Antibody Fv design against an Aquificales nucleotidyltransferase domain protein

The target is a polymerase beta nucleotidyltransferase domain-containing protein from Aquificales, and the sequence used may be just one domain of it.

Target sequence: MRLYDFEKKALKRIFEDFDGEIYIFGSRLKNDKKGGDIDIILKPKKKLFLKDILKIQAKYFLLTDTNIDIIQYDENNPFIKEVMKNAKKLDLSSL

Starting antibody Fv: VH: EVQLVESGGGLVQPGGSLRLSCAASGFTVSSYVMSWVRQAPGKGLEWVASIFLKNRMEDYADSVKGRFTISADTSKNTAYLQMNSLRAEDTAVYYCARLQSRPLPFDLWGQGTLVTVSS VL: DIQMTQSPSSLSASVGDRVTITCRASQDVDLFLAWYQQKPGKAPKLLIYSASTLQSGVPSRFSGSGSGTDFTLTISSLQPEDFATYYCQQLGPDFFTFGQGTKVEIK

A model of the two together, with the target as the first chain:
């Protein structure tokens, strides 16, 4: 998993009050060269509204001047089912 | 040449229904949060609804919850607003707008379509 | 829900004047504030986002400042094409709330 220190700090800040599981997927899991945007799946204990997700993304951009892509877990979404096979659970305390 | 073109406005009686369309060109509606913002005659702007197809999520202003439904069709690159149980206070110009997802301004607006609800 | 209050609701000014419009949020919106210009019969046009960032193609006489609850749009030298109504919009914790607008008229 490839994360810079400023990204780790921002992730801790934007999710400090989040209740649920956080997963990272996509290019940041690979040993490839340059990282793209951070790709996140949220599995909240209480379902989020669209405005909640957009607020979190905006806060990340404000803190880092870079993008984060956040999708809420949906067991009926074929794309999410596929990416969850290789997604890695993010533990904020270990960042 | 990115643009949004609204259609479907008109005169309708209280309790009636209308469906607004917002045809997009120059970008893919599924890649952005698509929104409806309305403006009553002589009044300010009021957000109505937003949809993000990528997440299969939508959100509504309290004033329209249960009466309006936002949707989009990727094959037609078009967003829609189904308006039911219309009231006089729903009379407005309805704008379709694209939300720039980061940092979230409405950076692209259509020309608007007028909805008039009166007896 | 967040209330966004603009001041003044209208003003008259001369070409060349410095014009200042304020926007107050009832809650902290951090830097998540945008400004729009709307001319009669036209759709709104984005001027400023993130409180102070000028949208591409917007003249440099427009500027924004502020954070938290108090924000300002300034037109440093008013031009004839600046006749419009200006709206602030919060983009933060209570998403998509607009101010009531400020109408700018030339004397």
């Amino acid at each position: 998993m490839r994360l810079y220190d400023f990204e780790k700090k921002a992730l801790k800040r934007i999710f400090e009050d989040f209740d649920g599981e956080i997963y990272i997927f996509g290019s940041r899991l690979k040993n490839d060269k340059k990282g793209g945007d951070i790709d996140i799946i949220l599995k909240p204990k209480k379902k989020l509204f669209l405005k909640d997700i957009l607020k979190i993304q905006a806060k990340y951009f404000l803190l880092t001047d870079t993008n984060i892509d956040i999708i809420q877990y949906d067991e009926n979404n074929p794309f999410i089912k596929e990416v969850m096979k290789n997604a890695k659970k993010l533990d904020l305390s270990s960042l | 040449e990115v643009q949004l073109v609204e259609s479907g406005g008109g005169l309708v009686q209280p309790g009636g229904s209308l469906r607004l369309s917002c045809a997009a060109s120059g970008f893919t509606v599924s890649s952005y949060v698509m929104s409806w913002v309305r403006q009553a005659p002589g009044k300010g702007l009021e957000w109505v609804a937003s949809i993000f197809l990528k997440n299969r999520m939508e959100d509504y202003a309290d004033s329209v919850k249960g009466r309006f439904t936002i949707s989009a069709d990727t094959s037609k690159n078009t967003a829609y607003l189904q308006m039911n149980s219309l009231r006089a206070e729903d009379t407005a110009v309805y704008y379709c707008a694209r939300l720039q997802s980061r940092p979230l301004p409405f950076d692209l607006w259509g020309q608007g379509t007028l909805v008039t609800v009166s007896s | 829900d967040i209330q966004m209050t603009q001041s003044p609701s209208s003003l008259s000014a001369s070409v060349g004047d410095r014009v200042t419009i304020t926007c107050r949020a009832s809650q902290d919106v951090d830097l998540f504030l945008a400004w729009y210009q709307q001319k009669p019969g036209k759709a709104p046009k984005l001027l400023i986002y993130s409180a102070s960032t000028l949208q591409s193609g917007v003249p440099s006489r427009f500027s924004g400042s502020g954070s938290g609850t108090d924000f300002t749009l300034t037109i440093s030298s008013l031009q004839p094409e600046d006749f419009a109504t200006y709206y602030c919009q919060q983009l933060g914790p209570d998403f998509f709330t607009f101010g009531q607008g400020t109408k700018v008229e030339i004397k």

The site centers on a helical stretch of the target from Leu50 to Leu62, where hydrophobic side chains mix with lysines and a glutamine. Beside it lie a strand from Asp69 to Gln72 and loop residues including Phe49, Asp65, Asn67 and Asn76. Numbering is sequential along each chain rather than by an antibody scheme. Binder residues are labeled heavy-chain or light-chain, and the parent is the best design so far. All structures, and all judgments of whether binding rises, falls or holds, come from computation rather than measurement.

Variant 1. It would seem that heavy-chain Asp59→Val together with light-chain Phe32→Gln leaves predicted affinity far lower. In the parent, light-chain Phe32 in CDR-L1 lies against target Ala58, Lys59 and Leu62, while heavy-chain Asp59 only grazes target Phe49, Leu50 and Lys51. The variant cannot be placed reliably on the target, so its contacts are unknown. Replacing an aromatic ring with a polar amide on a largely nonpolar patch is a plausible cause, but the edits are not separated. Neither is kept.

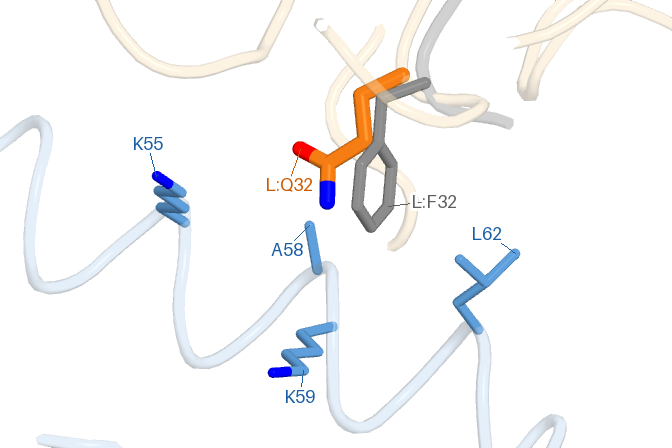
Light-chain Phe32→Gln beside target Lys55, Ala58, Lys59 and Leu62, with the old side chain gray, the new one orange and the target's residues blue. Each close-up shows one of several predicted models, with close polar atoms joined by dashes; the discussion ignores those that don't recur across predictions.

Variant 2. Against the target, the heavy-chain Phe52→Trp variant is predicted to perform better than the parent. Phenylalanine at this CDR-H2 position reaches only target Leu50. Tryptophan keeps that contact and extends to Ile53, Leu54 and Gln57. The larger ring system probably buries more of the helix's hydrophobic face. This variant becomes the parent.

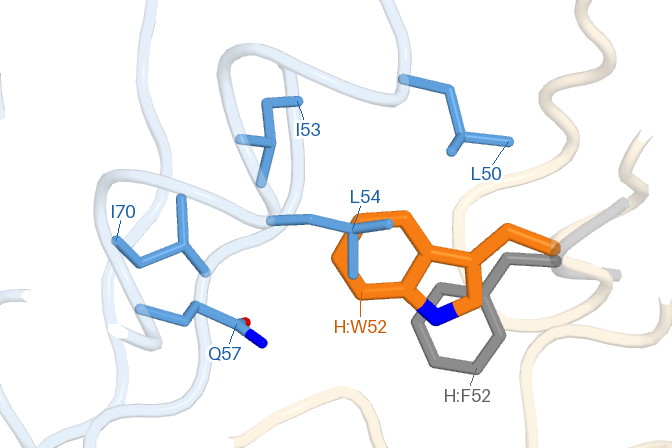
Heavy-chain Phe52→Trp with target Leu50, Ile53, Leu54, Gln57 and Ile70.

Variant 3. Light-chain Leu91→Gly: essentially no change in predicted binding. The leucine, in CDR-L3, rests against target Lys55, and glycine leaves only a marginal contact there. Since the whole side chain can go without a clear cost, that packing seems to contribute little. The parent stays as it is.

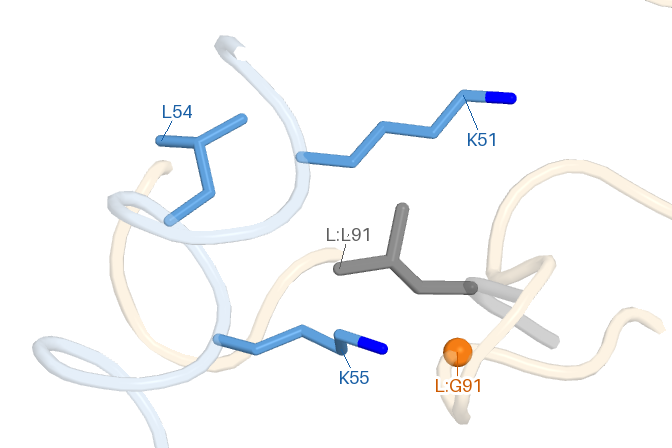
Light-chain Leu91→Gly with target Lys51, Leu54 and Lys55.

Variant 4. Light-chain Phe32→Tyr appears to leave computed affinity about where it was. Phenylalanine contacts target Lys55, Ala58, Lys59 and Leu62, whereas tyrosine holds Ala58 and Leu62 but lets go of the lysines. This suggests that a ring over the nonpolar residues is the useful part, and that the added hydroxyl brings no net gain. Light-chain Phe32 is retained.

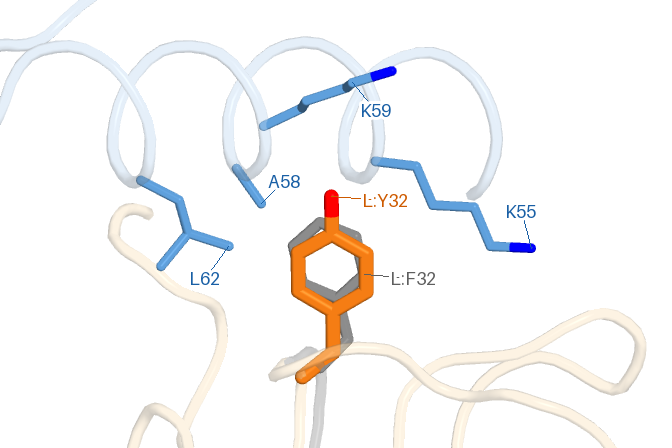
Light-chain Phe32→Tyr with target Lys55, Ala58, Lys59 and Leu62.

Variant 5. The variant combining heavy-chain Arg102→Ser and light-chain Ser50→Lys outperforms the parent in the prediction. The CDR-H3 arginine lies along target Gln57, Phe61 and Asn67, hydrogen-bonds to the Ile68 backbone and forms a salt bridge with Asp69. Serine gives up most of this, keeping the Phe61 contact and hydrogen-bonding to the Gln57 backbone.

In CDR-L2, the original serine only brushes target Leu62, while lysine lies against it and pairs with Asp65. Lysine suits such a spot, with a hydrocarbon stem for the leucine and a charged tip for the aspartate. Heavy-chain Met57 also gains contact with target Gln72. Neither edit can be credited alone, and both go into the new parent.

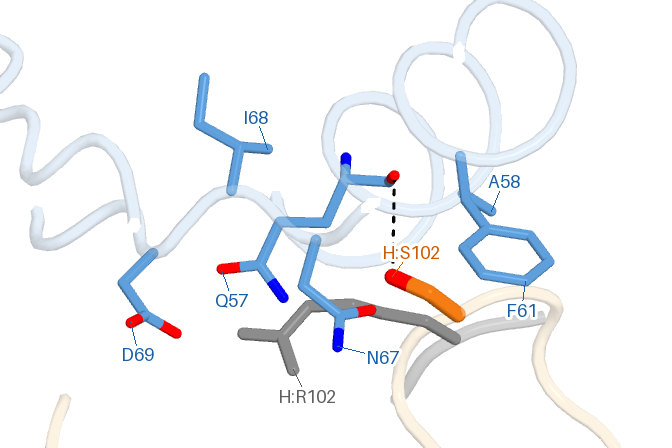
Heavy-chain Arg102→Ser with target Gln57, Phe61, Asn67, Ile68 and Asp69.

Variant 6. Heavy-chain Trp52→Arg: a worse binder by prediction. Arginine keeps the contact with target Leu50, hydrogen-bonds to Gln57 and the Ile70 backbone, and forms a salt bridge with Asp69, but it loses tryptophan's packing against Ile53 and Leu54. Nearby, heavy-chain Asn55 loses its hydrogen bond to the target Gln72 backbone, and heavy-chain Arg56 comes off target Asn77. The new polar bonds apparently do not repay the lost hydrophobic cover and the disturbance to the loop. Tryptophan stays.

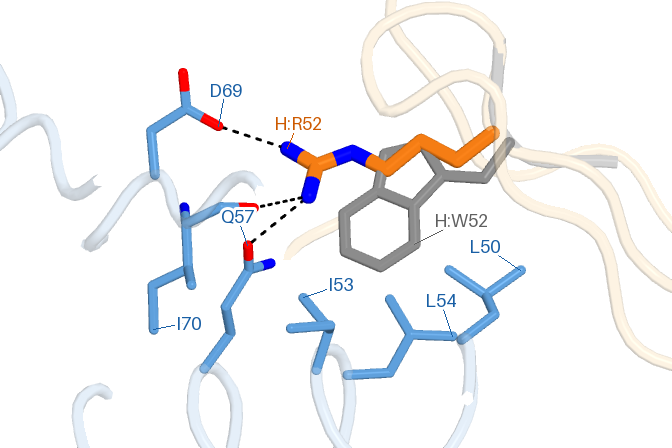
Heavy-chain Trp52→Arg with target Leu50, Ile53, Leu54, Gln57, Asp69 and Ile70.

Variant 7. It would seem that heavy-chain Ser50→Glu lowers modeled affinity. Serine at this CDR-H2 position is at the edge of contact with target Leu50, and glutamate presses against it. The closer contact puts a carboxylate beside a hydrophobic residue with no new salt bridge, so the cost of shedding its water may outweigh the packing. The edit is dropped.

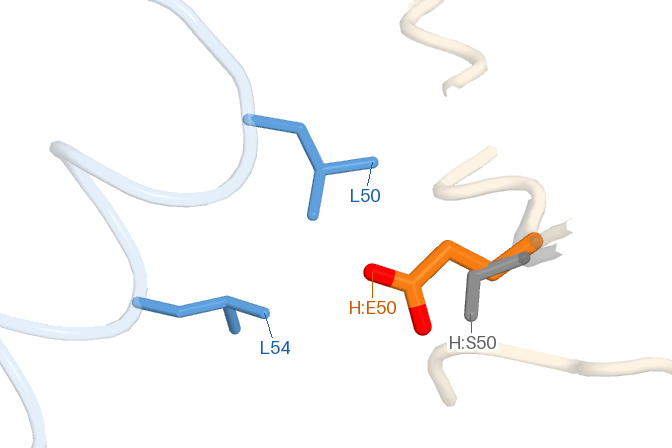
Heavy-chain Ser50→Glu with target Leu50 and Leu54.

Variant 8. Against the target, the light-chain Phe96→Ile variant is expected to perform on par with the parent. This CDR-L3 phenylalanine only skims target Leu54, and isoleucine makes no persistent contact with the target. There seems to be little interaction here to lose. The parent is unchanged.

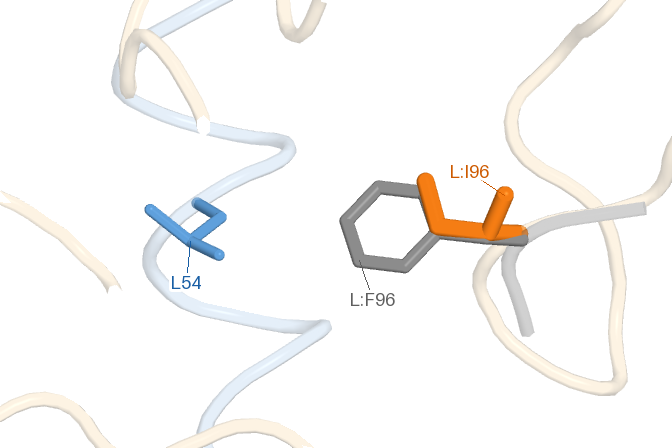
Light-chain Phe96→Ile with target Leu54.

Variant 9. Heavy-chain Trp52→Phe: a far worse binder in the computation. Restoring the starting residue shrinks the contact from target Leu50, Ile53, Leu54 and Gln57 to Leu50 alone. Heavy-chain Lys54 also loses its salt bridge with target Asp69, and heavy-chain Met57 leaves target Gln72, although light-chain Lys50 gains contact with target Phe61. Together with variants 2 and 6, this suggests that the position needs tryptophan's broad ring, which may also help seat the rest of CDR-H2. The reversion is not kept.

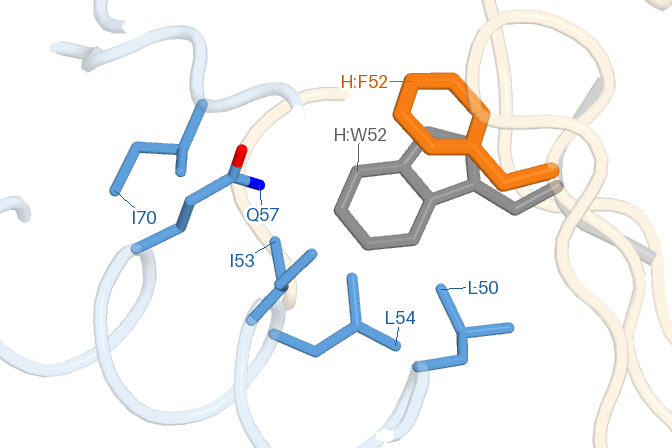
Heavy-chain Trp52→Phe with target Leu50, Ile53, Leu54, Gln57 and Ile70.

Variant 10. Light-chain Gly92→Asp with light-chain Phe95→Lys seems to leave predicted affinity much as it was. The glycine is barely within reach of target Lys55, and aspartate forms a salt bridge with it. The phenylalanine lies against target Lys51, which the like-charged lysine hardly reaches. Light-chain Pro93 meanwhile settles against target Lys51, Leu54 and Lys55. Gains and losses in CDR-L3 may cancel, or each may be small. Neither edit is carried forward.

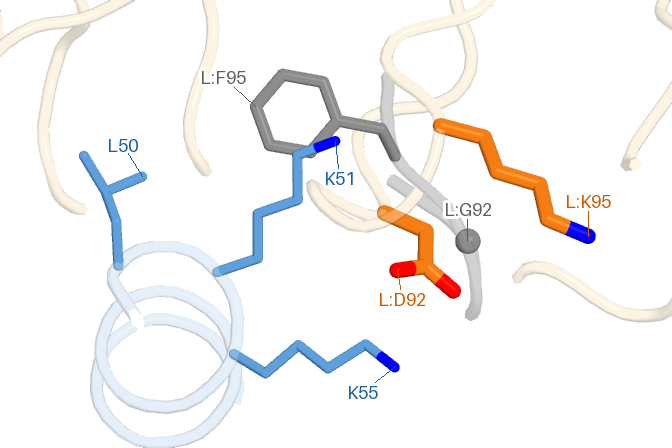
Light-chain Gly92→Asp and Phe95→Lys with target Leu50, Lys51 and Lys55.

Variant 11. The heavy-chain Glu58→Lys variant performs about as well as the parent in the model. Both side chains make only glancing contact with target Leu50, so this CDR-H2 position is probably too peripheral for the charge reversal to matter. A hydrogen bond appears between the light-chain Gly92 backbone and target Lys55, with no evident benefit. The parent stands.

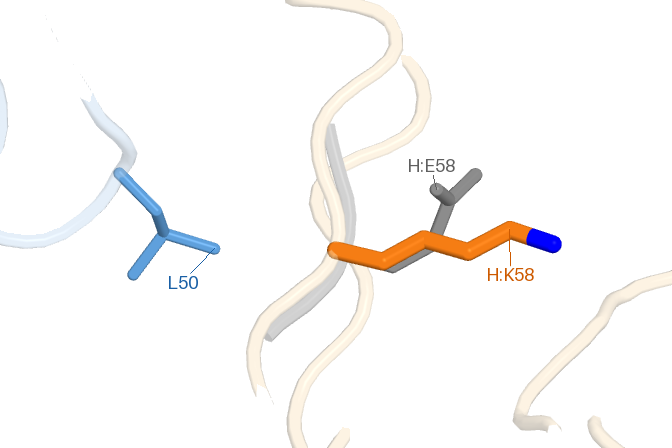
Heavy-chain Glu58→Lys with target Leu50.

Variant 12. Heavy-chain Pro105→Gly: a better predicted binder. Neither residue keeps up a contact with the target, but the neighboring part of CDR-H3 rearranges. Heavy-chain Pro103 moves from target Phe61 onto Leu54, Gln57 and Ala58. Heavy-chain Ser102 loses its hydrogen bond to the target Gln57 backbone, and heavy-chain Leu104 leaves target Leu54. Glycine allows backbone angles that proline forbids, so the effect is probably indirect, letting the loop fit the helix more closely. This variant is the new parent.

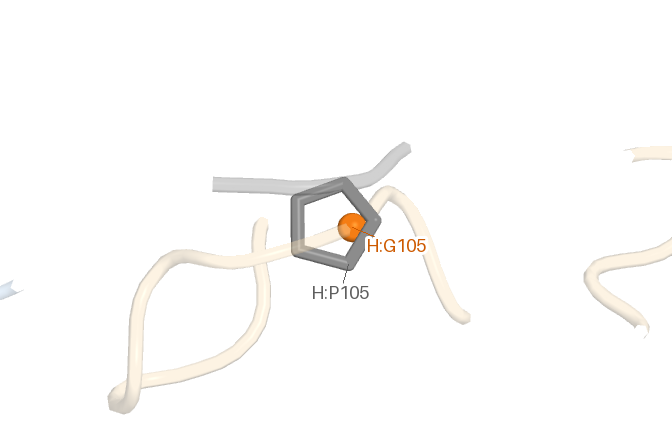
Heavy-chain Pro105→Gly, with no target residue close enough to be drawn.

Variant 13. It would seem that light-chain Asp30→Ile leaves computed affinity about the same. At this CDR-L1 position, aspartate and isoleucine alike only graze target Leu62. A hydrophobic side chain could in principle suit the leucine, but it apparently sits too far out to pack. The edit is not adopted.

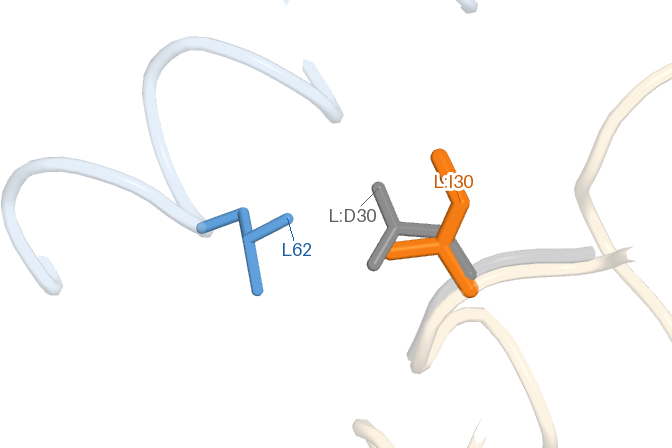
Light-chain Asp30→Ile with target Leu62.

Variant 14. Against the target, the variant with heavy-chain Pro103→Asn and light-chain Gly92→Asn is predicted to do worse than the parent. The proline sits against target Leu54, Gln57 and Ala58, while its replacement contacts Phe61 instead. Light-chain position 92 stays at the fringe of target Lys55.

Elsewhere, heavy-chain Ser101 and Ser102 gain hydrogen bonds to target Gln57 and Asn67 respectively, and heavy-chain Leu104 shifts from target Phe61 to Leu54. Light-chain Tyr49 comes off target Phe61, and the light-chain Pro93 backbone loses its hydrogen bond to target Lys55. Losing the proline's fit on the helix is a likely cause, though the light-chain edit may share in it. Both are discarded.

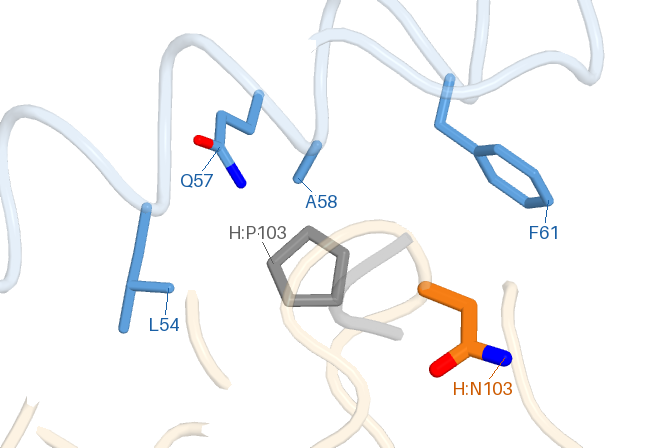
Heavy-chain Pro103→Asn with target Leu54, Gln57, Ala58 and Phe61.

Variant 15. Heavy-chain Ser102→Lys: weaker predicted binding. Lysine contacts target Phe61, as serine does, and forms no salt bridge. Around it, heavy-chain Pro103 loses target Leu54, heavy-chain Leu104 loses target Ala58, and light-chain Tyr49 loses target Phe61. The longer side chain seems to unsettle its neighbors' packing while adding nothing of its own. Serine is retained.

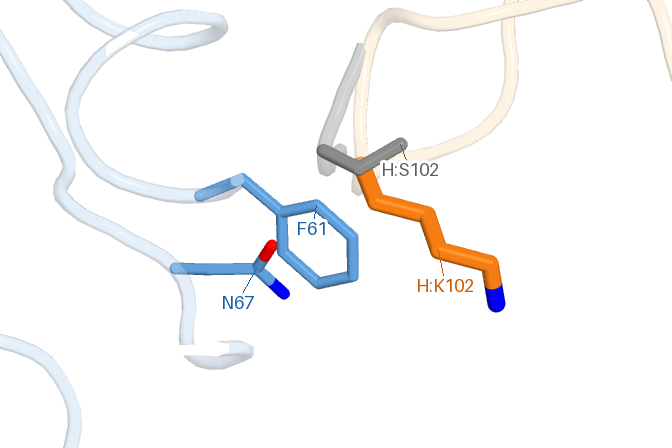
Heavy-chain Ser102→Lys with target Phe61 and Asn67.

Variant 16. Heavy-chain Asp59→Gly together with heavy-chain Ser102→Gln appears to leave modeled affinity lower. The aspartate brushes target Leu50 and Lys51, and glycine brushes only Leu50. Glutamine keeps serine's contact with target Phe61, but light-chain Tyr49 again loses that ring. Light-chain Asp94 gains a salt bridge with target Lys51. The result fits a preference for a small residue at heavy-chain 102, although removing the aspartate could also be responsible. Neither edit is kept.

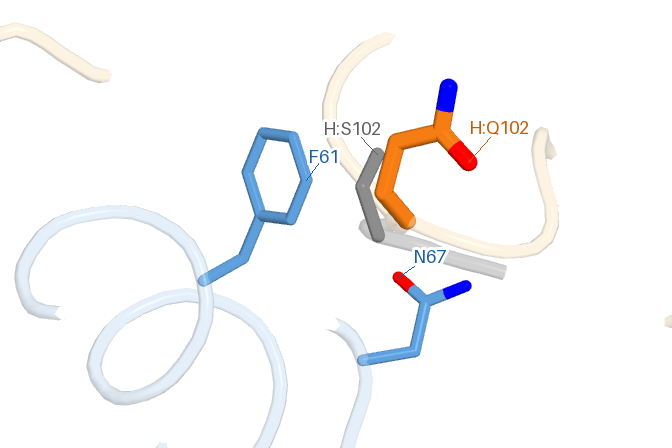
Heavy-chain Ser102→Gln with target Phe61 and Asn67.

The best design overall is variant 12, which carries heavy-chain Phe52→Trp, Arg102→Ser and Pro105→Gly, and light-chain Ser50→Lys. It is predicted to bind far better than the starting Fv, and its interface is modeled with confidence.

Final design: VH: EVQLVESGGGLVQPGGSLRLSCAASGFTVSSYVMSWVRQAPGKGLEWVASIWLKNRMEDYADSVKGRFTISADTSKNTAYLQMNSLRAEDTAVYYCARLQSSPLGFDLWGQGTLVTVSS VL: DIQMTQSPSSLSASVGDRVTITCRASQDVDLFLAWYQQKPGKAPKLLIYKASTLQSGVPSRFSGSGSGTDFTLTISSLQPEDFATYYCQQLGPDFFTFGQGTKVEIK

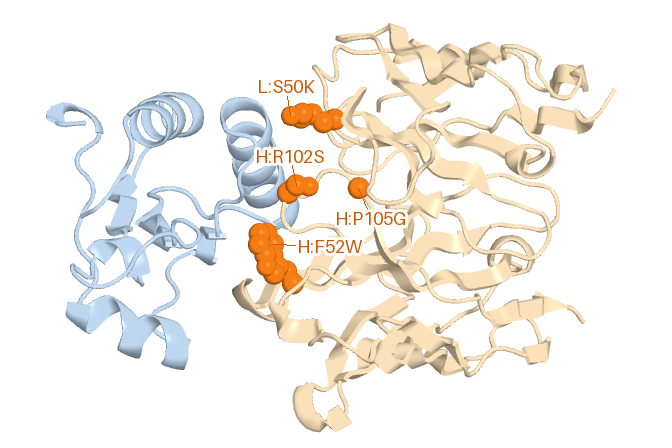
The whole final complex, with the target pale blue, the binder pale orange and the side chains that differ from the start as orange spheres.

The predictions favor broad nonpolar cover of the target helix. The clearest preference is for tryptophan at heavy-chain 52, spanning target Leu50, Ile53, Leu54 and Gln57. Further along, they favor heavy-chain Pro103 and Leu104 over target Leu54, Ala58 and Phe61, with a small residue at heavy-chain 102 and a flexible glycine at 105. Either phenylalanine or tyrosine serves at light-chain 32, over target Ala58 and Leu62.

Polar contacts border this core in the final model. Light-chain Lys50 pairs with target Asp65, heavy-chain Lys54 with target Asp69, and heavy-chain Arg56 with target Asp74, while heavy-chain Asn55 hydrogen-bonds to the target strand's backbone. These suggest basic side chains facing the aspartates, though none is tested alone.

The predictions argue against a smaller ring or an arginine at heavy-chain 52, glutamate at heavy-chain 50, and lysine at heavy-chain 102. With less certainty, because the edits come in pairs, they also disfavor glutamine at light-chain 32 or heavy-chain 102, asparagine at heavy-chain 103, and removal of heavy-chain Asp59. The edits tried at heavy-chain 58 and light-chain 30, 91 and 96 make little difference. Overall, the predictions favor preserving close packing on the helix over trading it for extra polar bonds.